Side-chain swaps in a minibinder against a HAD family hydrolase

The target is a HAD family hydrolase from Bacillota.

Target sequence: MTKLYLDCDGVILDTINMSYKMIKNKGLTNEKDIEYFYKNLSWEELIIEAGEINNSIEKIKELTKVYDVEILTHVNSDGEIIAKLNYFKEVLPEVKVVAVTKEIRKADAVDPKGNILVDDFLGNLDYWHEKGGISIKFSDSGKECIYQTITDLSELLKLKS

Starting binder: GLVLKVLKRLNKLKKTDTSEKEIKEFKEFILKSIKIADKESKPILKEYLELFKEIVKEKRKKQ

Here is the predicted structure of the unmutated complex.
Amino acid sequence: MTKLYLDCDGVILDTINMSYKMIKNKGLTNEKDIEYFYKNLSWEELIIEAGEINNSIEKIKELTKVYDVEILTHVNSDGEIIAKLNYFKEVLPEVKVVAVTKEIRKADAVDPKGNILVDDFLGNLDYWHEKGGISIKFSDSGKECIYQTITDLSELLKLKS
Amino acid sequence: GLVLKVLKRLNKLKKTDTSEKEIKEFKEFILKSIKIADKESKPILKEYLELFKEIVKEKRKKQ
């Protein structure tokens, strides 16, 4: 089966939007205050507050029937690692979670060649593509980019031949 | 903390040529980290010990 790597934040879990809401609600505007917020953030609480994007967990379970699915996520704290690994162990125990520290690019942590990365960040997709991977942009708005773009994980079922 | 430190070194171990001395020292660090870890960290560090063993095994296959 084809390997399918799924980003977590902004693809599976709505953690990016929720963190922006929390920052805005706290009135944080300068870089030091925002850095402090992320440093002290409870990832367990963030995951609970954010929840899934468009029933992503159920859709991933369907994707595992036709793809070799792994989650490929950048992490920057013990709390983030523990919260994400525990969450996915509970809801998707059949899916491997590859946690990567932020100084390591995703395409350097696994073999990207011929494998799919679904990610919401163009920087990750650009490097993945450069290294011979197949990049797919996940976007809740459907904005154009040079990569095939999806707005729902179920669209990946159409790509399987 | 301990989990992130172990993960950072695991990610680098996969990318780089690492001496047998460095591999041994890193294994000792993981084992010590497991002994002193809190309840939430300990299971994850044990998973990372297994990942460490897989990475080392794969490196030795290339030799």
């Amino acid at each position: 089966m084809t390997k399918l790597y799924l980003d977590c934040d902004g693809v599976i879990l709505d953690t990016i939007n929720m963190s922006y809401k929390m920052i805005k609600n706290k009135g944080l505007t300068n870089e030091k205050d925002i850095e402090y917020f992320y440093k002290n953030l409870s990832w367990e609480e963030l995951i609970i507050e954010a929840g899934e994007i468009n029933n992503s967990i159920e859709k991933i379970k369907e994707l595992t029937k036709v793809y070799d699915v792994e989650i490929l996520t950048h992490v920057n704290s013990d709390g983030e690692i523990i919260a994400k690994l525990n969450y996915f162990k509970e809801v998707l125990p059949e899916v491997k979670v590859v946690a990567v520290t932020k100084e390591i690019r995703k395409a350097d942590a696994v073999d990207p060649k011929g494998n799919i990365l679904v990610d919401d960040f163009l920087g990750n997709l650009d490097y993945w593509h450069e290294k011979g991977g197949i990049s797919i942009k996940f976007s809740d708005s459907g904005k154009e980019c040079i990569y095939q773009t999806i707005t729902d994980l179920s669209e990946l079922l159409k790509l399987k031949s | 903390g301990l989990v992130l430190k172990v993960l950072k070194r695991l990610n680098k171990l996969k990318k780089t040529d690492t001496s047998e001395k460095e591999i041994k020292e890193f294994k000792e660090f993981i084992l010590k980290s497991i002994k002193i870890a809190d309840k939430e960290s300990k299971p994850i560090l044990k998973e990372y010990l297994e990942l460490f063993k897989e990475i080392v095994k794969e490196k030795r296959k290339k030799q």

None of these binders has been made or tested, so every structure and binding effect is a computed prediction.

Is the L4V+N11S+E40L mutant expected to bind worse than the template, the best binder so far and for now the starting one?

Prediction: Yes, much worse. In the binder's first helix, N11 hydrogen-bonds to the backbone and side chain of target T101, whereas the shorter serine only grazes target I104. Binder V4 shifts from target N76 and I81 to S77 and D78, and L40, in a loop, still rests on target I82. The lost hydrogen bonds are the likeliest cost.

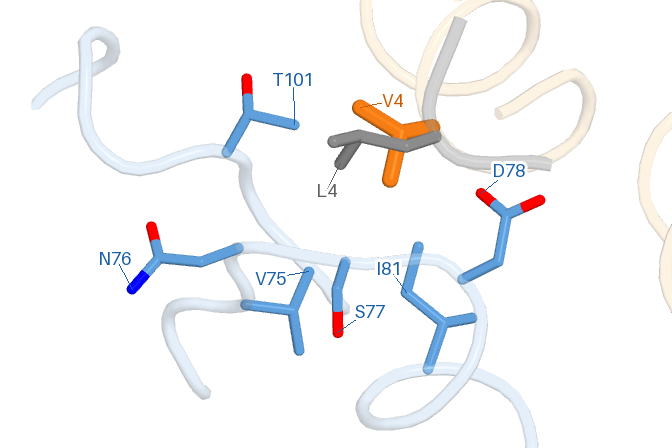
L4V near target N76, S77, D78 and I81, with the old side chain gray, the new one orange and target residues blue. These views use one predicted model apiece and draw its polar contacts as dashes; the text counts only contacts that most of the models share.

After V3H+N11Y, should the binder attach better than before?

Prediction: No, far less well. Binder H3 adds a hydrogen bond to target D78, and Y11 bonds to the backbone of target A99, but the bonds to T101 disappear. Binder L7 and Y48 also lose touch with target I81, suggesting that the bulkier rings push the binder out of its seat.

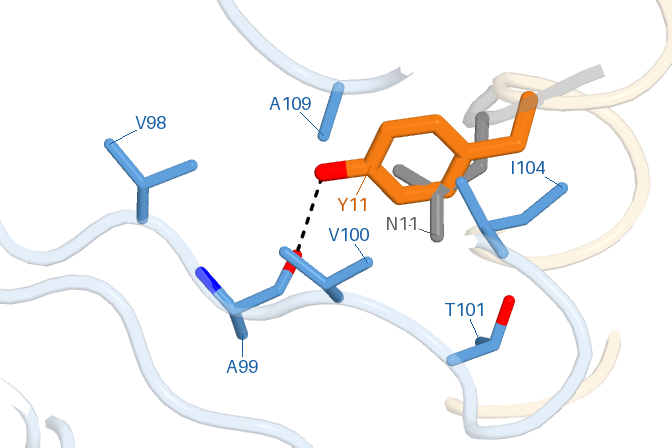
N11Y with target A99, V100, T101, I104 and A109.

What does L4V+K14Q do to predicted affinity?

Prediction: It leaves it about the same, so the template stays. Binder V4 keeps its backbone bond to target D78 and this time still reaches I81. Q14 gives up the lysine's bond to the backbone of target A109, while binder K8 gains a salt bridge to target E103 and N11 a bond to the A99 backbone. Valine can evidently serve at position 4, which shifts suspicion in the first mutant toward N11S.

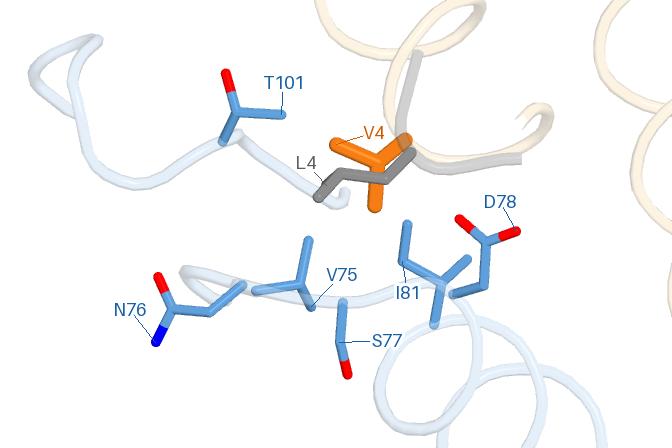
L4V with target N76, S77, D78 and I81.

Is the L7V+N11Q+I44K mutant likely to bind worse?

Prediction: Yes, far worse, and it finds no reliable placement on the target. In the template, L7 lies against target I81, A99 and T101, and I44, in the third helix, covers target I82 and L85. Shortening the leucine, lengthening the hydrogen-bonding N11 and putting a charge against a greasy surface could each do harm.

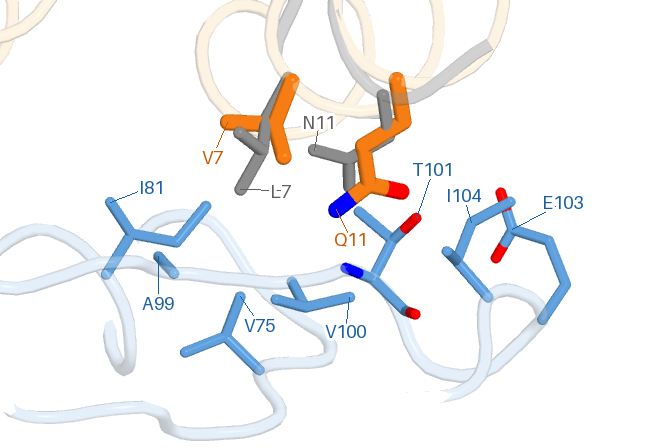
N11Q and L7V, laid onto the template's pose, with target I81, A99, T101 and I104.

Does V3N+K12Y+Y48L make for better modelled attachment?

Prediction: No, it is much poorer, with no trustworthy bound structure. Binder V3 and Y48 both lean on target I81 in the template, and Y48 also meets L85, while K12 has no lasting contact. A polar residue at 3 and a smaller one at 48 may leave this hydrophobic patch poorly covered.

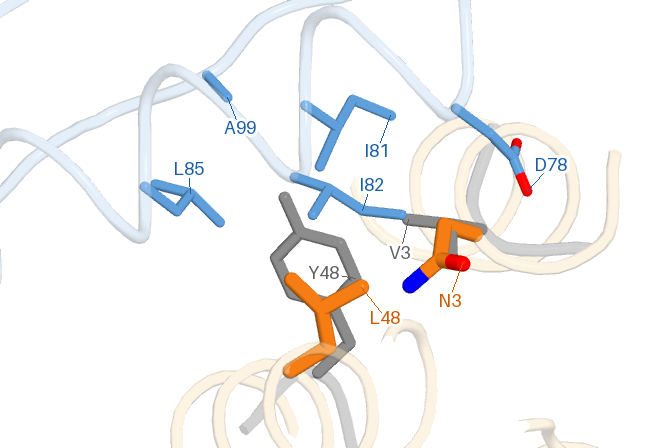
V3N and Y48L with target D78, I81, I82 and L85.

How does N11K+K14L change the computed affinity?

Prediction: It reduces it sharply. Binder K11 touches target I104 but makes neither of the asparagine's bonds to T101. L14 cannot bond to the backbone of target A109, and binder Y48 slips off target I81. Since K14Q lost the same A109 bond without evident harm, N11K is the stronger suspect.

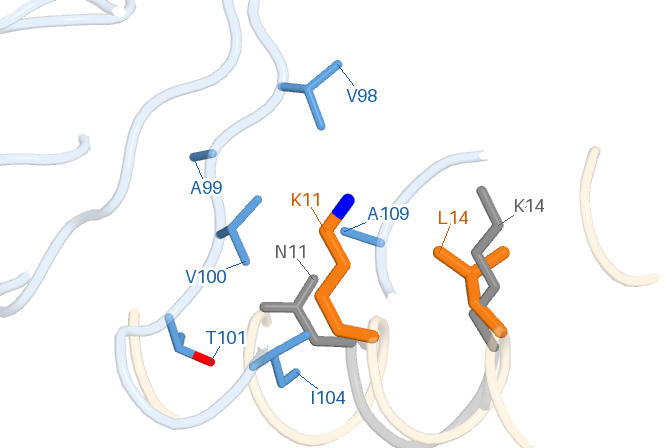
N11K and K14L with target T101, I104 and A109.

Is the K14Y+I44V mutant expected to bind worse?

Prediction: No, better, and it becomes the template. Binder V44 covers target I82 and L85 as isoleucine did, and Y14 trades the bond to target A109 for glancing contact with A109, V110 and D111. Elsewhere, binder L4 reaches target T101, K8 pairs with E103, and N11 exchanges its bond to the T101 side chain for one to the A99 backbone. The first helix may sit more snugly, though neither swap can be credited alone.

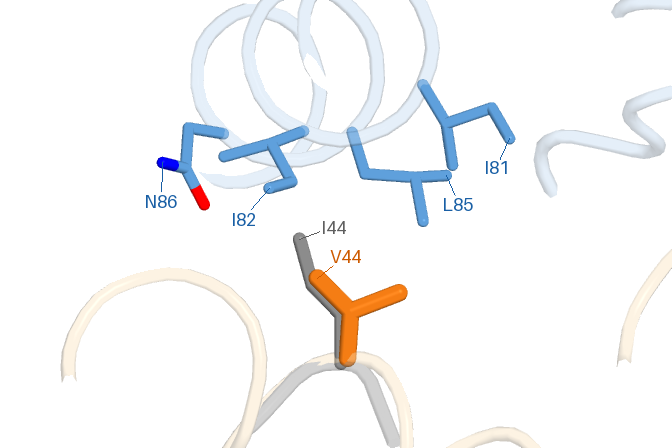
I44V with target I81, I82, L85 and N86.

After V3L+L4I+K15A, should the binder attach better?

Prediction: No, about as before, and the swaps are not kept. Binder L3 extends to target I82 and I4 to V75 and S77, both keeping their backbone bonds to D78. A15 loses the template lysine's bonds to the backbone of target A107 and V110. Binder Y14 settles closer against target D108, A109 and V110, while V44 leaves I82 and Y48 leaves I81. Gains and losses may cancel.

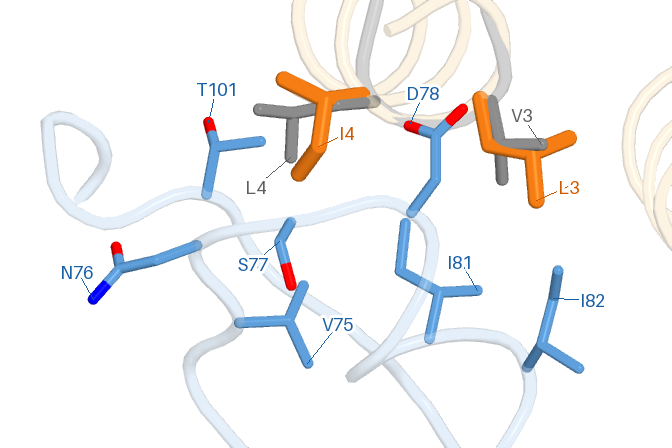
L4I and V3L with target V75, S77, D78, I81 and I82.

What happens to predicted affinity with L7F+K15R+E40R?

Prediction: It falls steeply, and no dependable docking emerges. The template's L7 fits among target I81, A99 and T101, where a rigid phenyl ring may lack room. The arginines replace binder residues that meet target D108 and I82, and either could add to the damage.

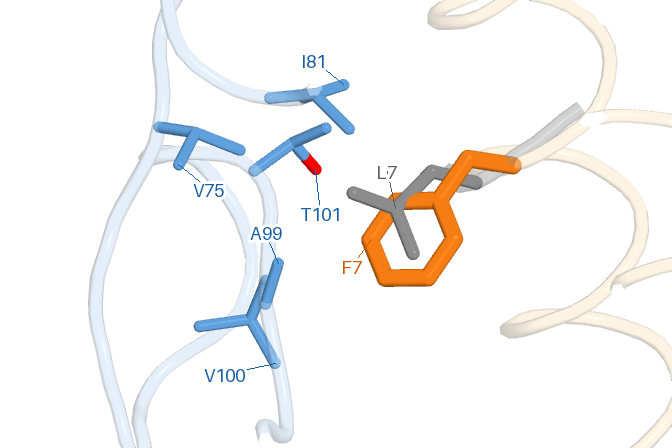
L7F with target V75, I81, A99 and T101.

Is the L7F+K15V mutant likely to bind worse?

Prediction: Yes, much worse, again without a credible bound structure. Valine cannot make binder K15's bonds to the target backbone, but neither could alanine, which was tolerated. That points to the swap shared with the previous mutant, L7F, although it is never tried alone.

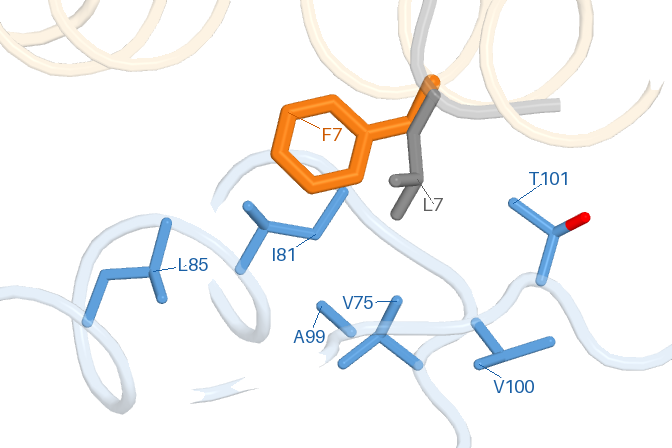
L7F with target I81, L85, A99 and T101.

Does K12I+E40A+K46E make for better modelled attachment?

Prediction: Yes, it attaches better, and these swaps join K14Y+I44V in the template. Binder I12 lies against target I104, as K12 had come to do, and A40 takes over the glutamate's contact with target I82. Binder position 46, in the third helix, has no regular partner on the target before or after. Unchanged contacts do not explain the gain, though uncharged side chains may suit those two target isoleucines better.

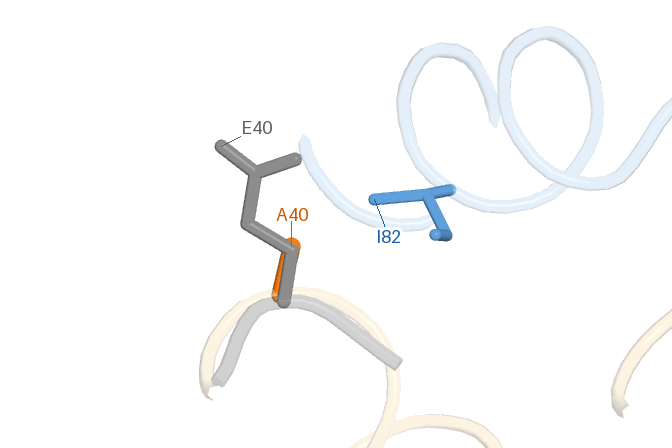
E40A beside target I82.

What does R9K+K15P do to computed affinity?

Prediction: It reduces it greatly. Binder position 9 stays clear of the target with either residue. P15 loses the bonds to target A107 and V110 and only brushes D108, and binder A40 leaves target I82. Alanine lost those bonds too, so the likelier problem is proline, which lacks a backbone NH and can distort the first helix.

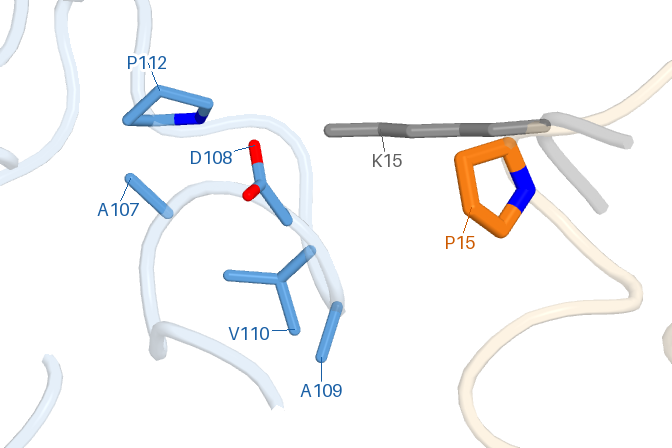
K15P with target A107, D108, A109 and V110.

Is the G1N+N11T+E50K mutant expected to bind worse?

Prediction: Yes, far worse. Binder position 1 still only skims target D78, and position 50 remains out of contact. T11 touches target I104 and A109 but loses the bonds to the A99 and T101 backbone, and binder K15 loses its backbone partners too. The asparagine's amide, which both donates and accepts hydrogen bonds, seems to have just the reach this target strand needs.

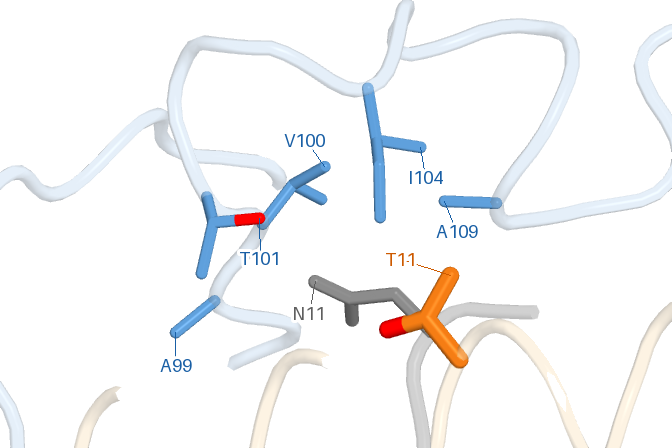
N11T with target A99, T101, I104 and A109.

After L2S+L4I, should the binder attach better?

Prediction: No, about equally, so the template is unchanged. Binder position 2 bonds to target D78 through its backbone, which serine does as well as leucine. Binder I4 keeps all of the leucine's partners and adds target S77, so a similar aliphatic side chain appears to do the same job.

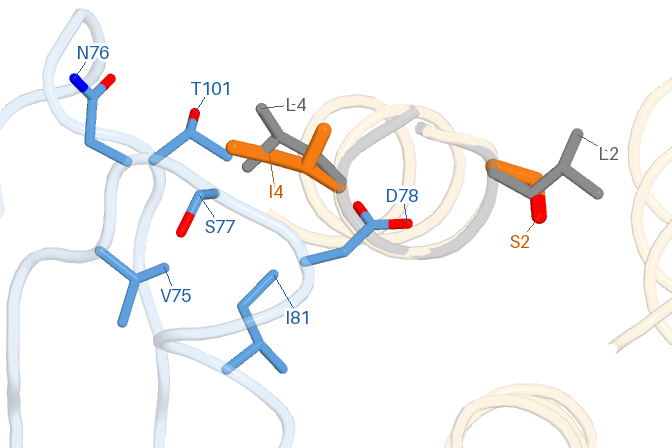
L4I and L2S with target N76, S77, D78, I81 and T101.

How does L4F+I12S+K15R change predicted affinity?

Prediction: It lowers it by a wide margin. Binder F4 keeps the leucine's contacts, but S12 no longer reaches target I104. R15 lies against target I104 and D108 without the lysine's backbone bonds, and binder K8 loses its salt bridge to target E103. A looser hold around target I104 is a plausible cause, though the ring at position 4 cannot be cleared.

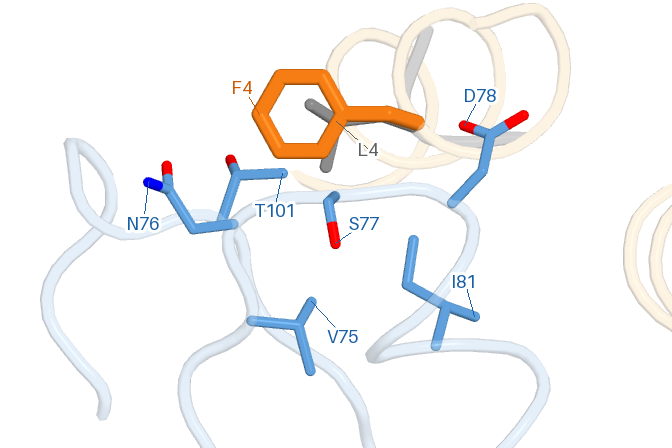
L4F with target N76, S77, I81 and T101.

Is the V3H+L7A+A40H mutant likely to bind worse?

Prediction: Yes, much worse, with no convincing placement on the target. Alanine at binder position 7 would leave a gap among target I81, A99 and T101, while the histidines bring polar rings toward target I81 and I82. Smaller and larger replacements for L7 have both fared badly, hinting at a close fit, though always alongside other swaps.

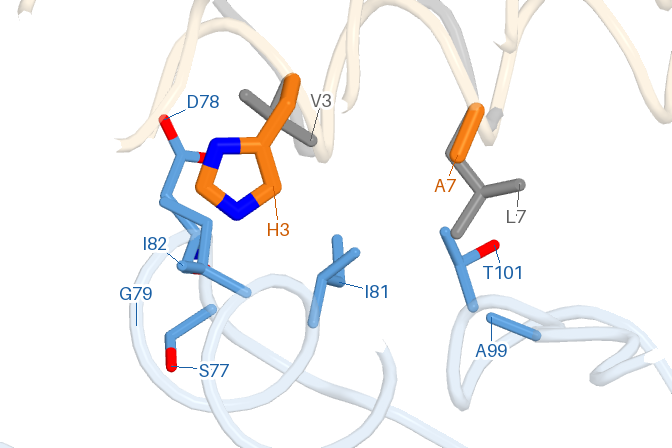
V3H and L7A, laid onto the template's pose, with target D78, I81, A99 and T101.

The best design overall is the starting binder plus K12I+K14Y+E40A+I44V+K46E. It is predicted to bind better than the start, through a confidently modelled interface.

Final binder: GLVLKVLKRLNILYKTDTSEKEIKEFKEFILKSIKIADKASKPVLEEYLELFKEIVKEKRKKQ

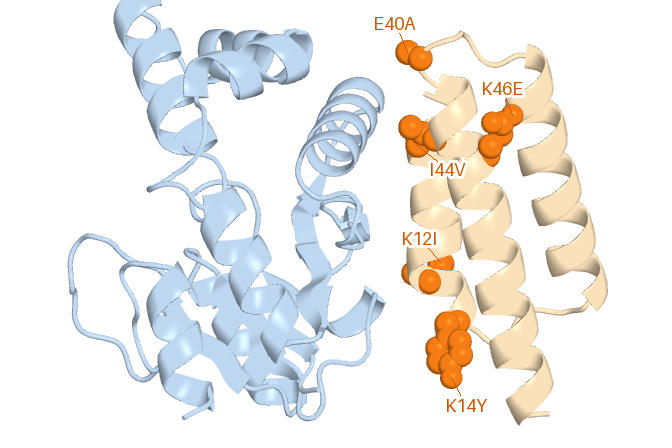
The whole final complex, with the target pale blue, the binder pale orange and side chains that differ from the start as orange spheres.

The predictions favor a first helix whose backbone at positions 2 to 4 bonds to target D78, with medium-sized aliphatic side chains at 3 and 4 against target I81. They most clearly favor leucine at 7, among target I81, A99 and T101, and asparagine at 11, bonding to the A99 and T101 backbone. Every mutant that changes either is predicted to bind far worse.

Around that core, the favored binder covers target I104 with I12 and the I81, I82 and L85 patch with A40, V44 and Y48. Binder K8 and E47 form salt bridges with target E103 and K89. K15 bonds to the backbone of target A107 and V110, although alanine is tolerated there in one combination, and positions 2 and 14 allow some variety. The predictions argue against resizing L7, replacing N11, putting proline in the first helix, or turning polar side chains toward the target's hydrophobic patch. Because every swap comes with others, these preferences remain inferences.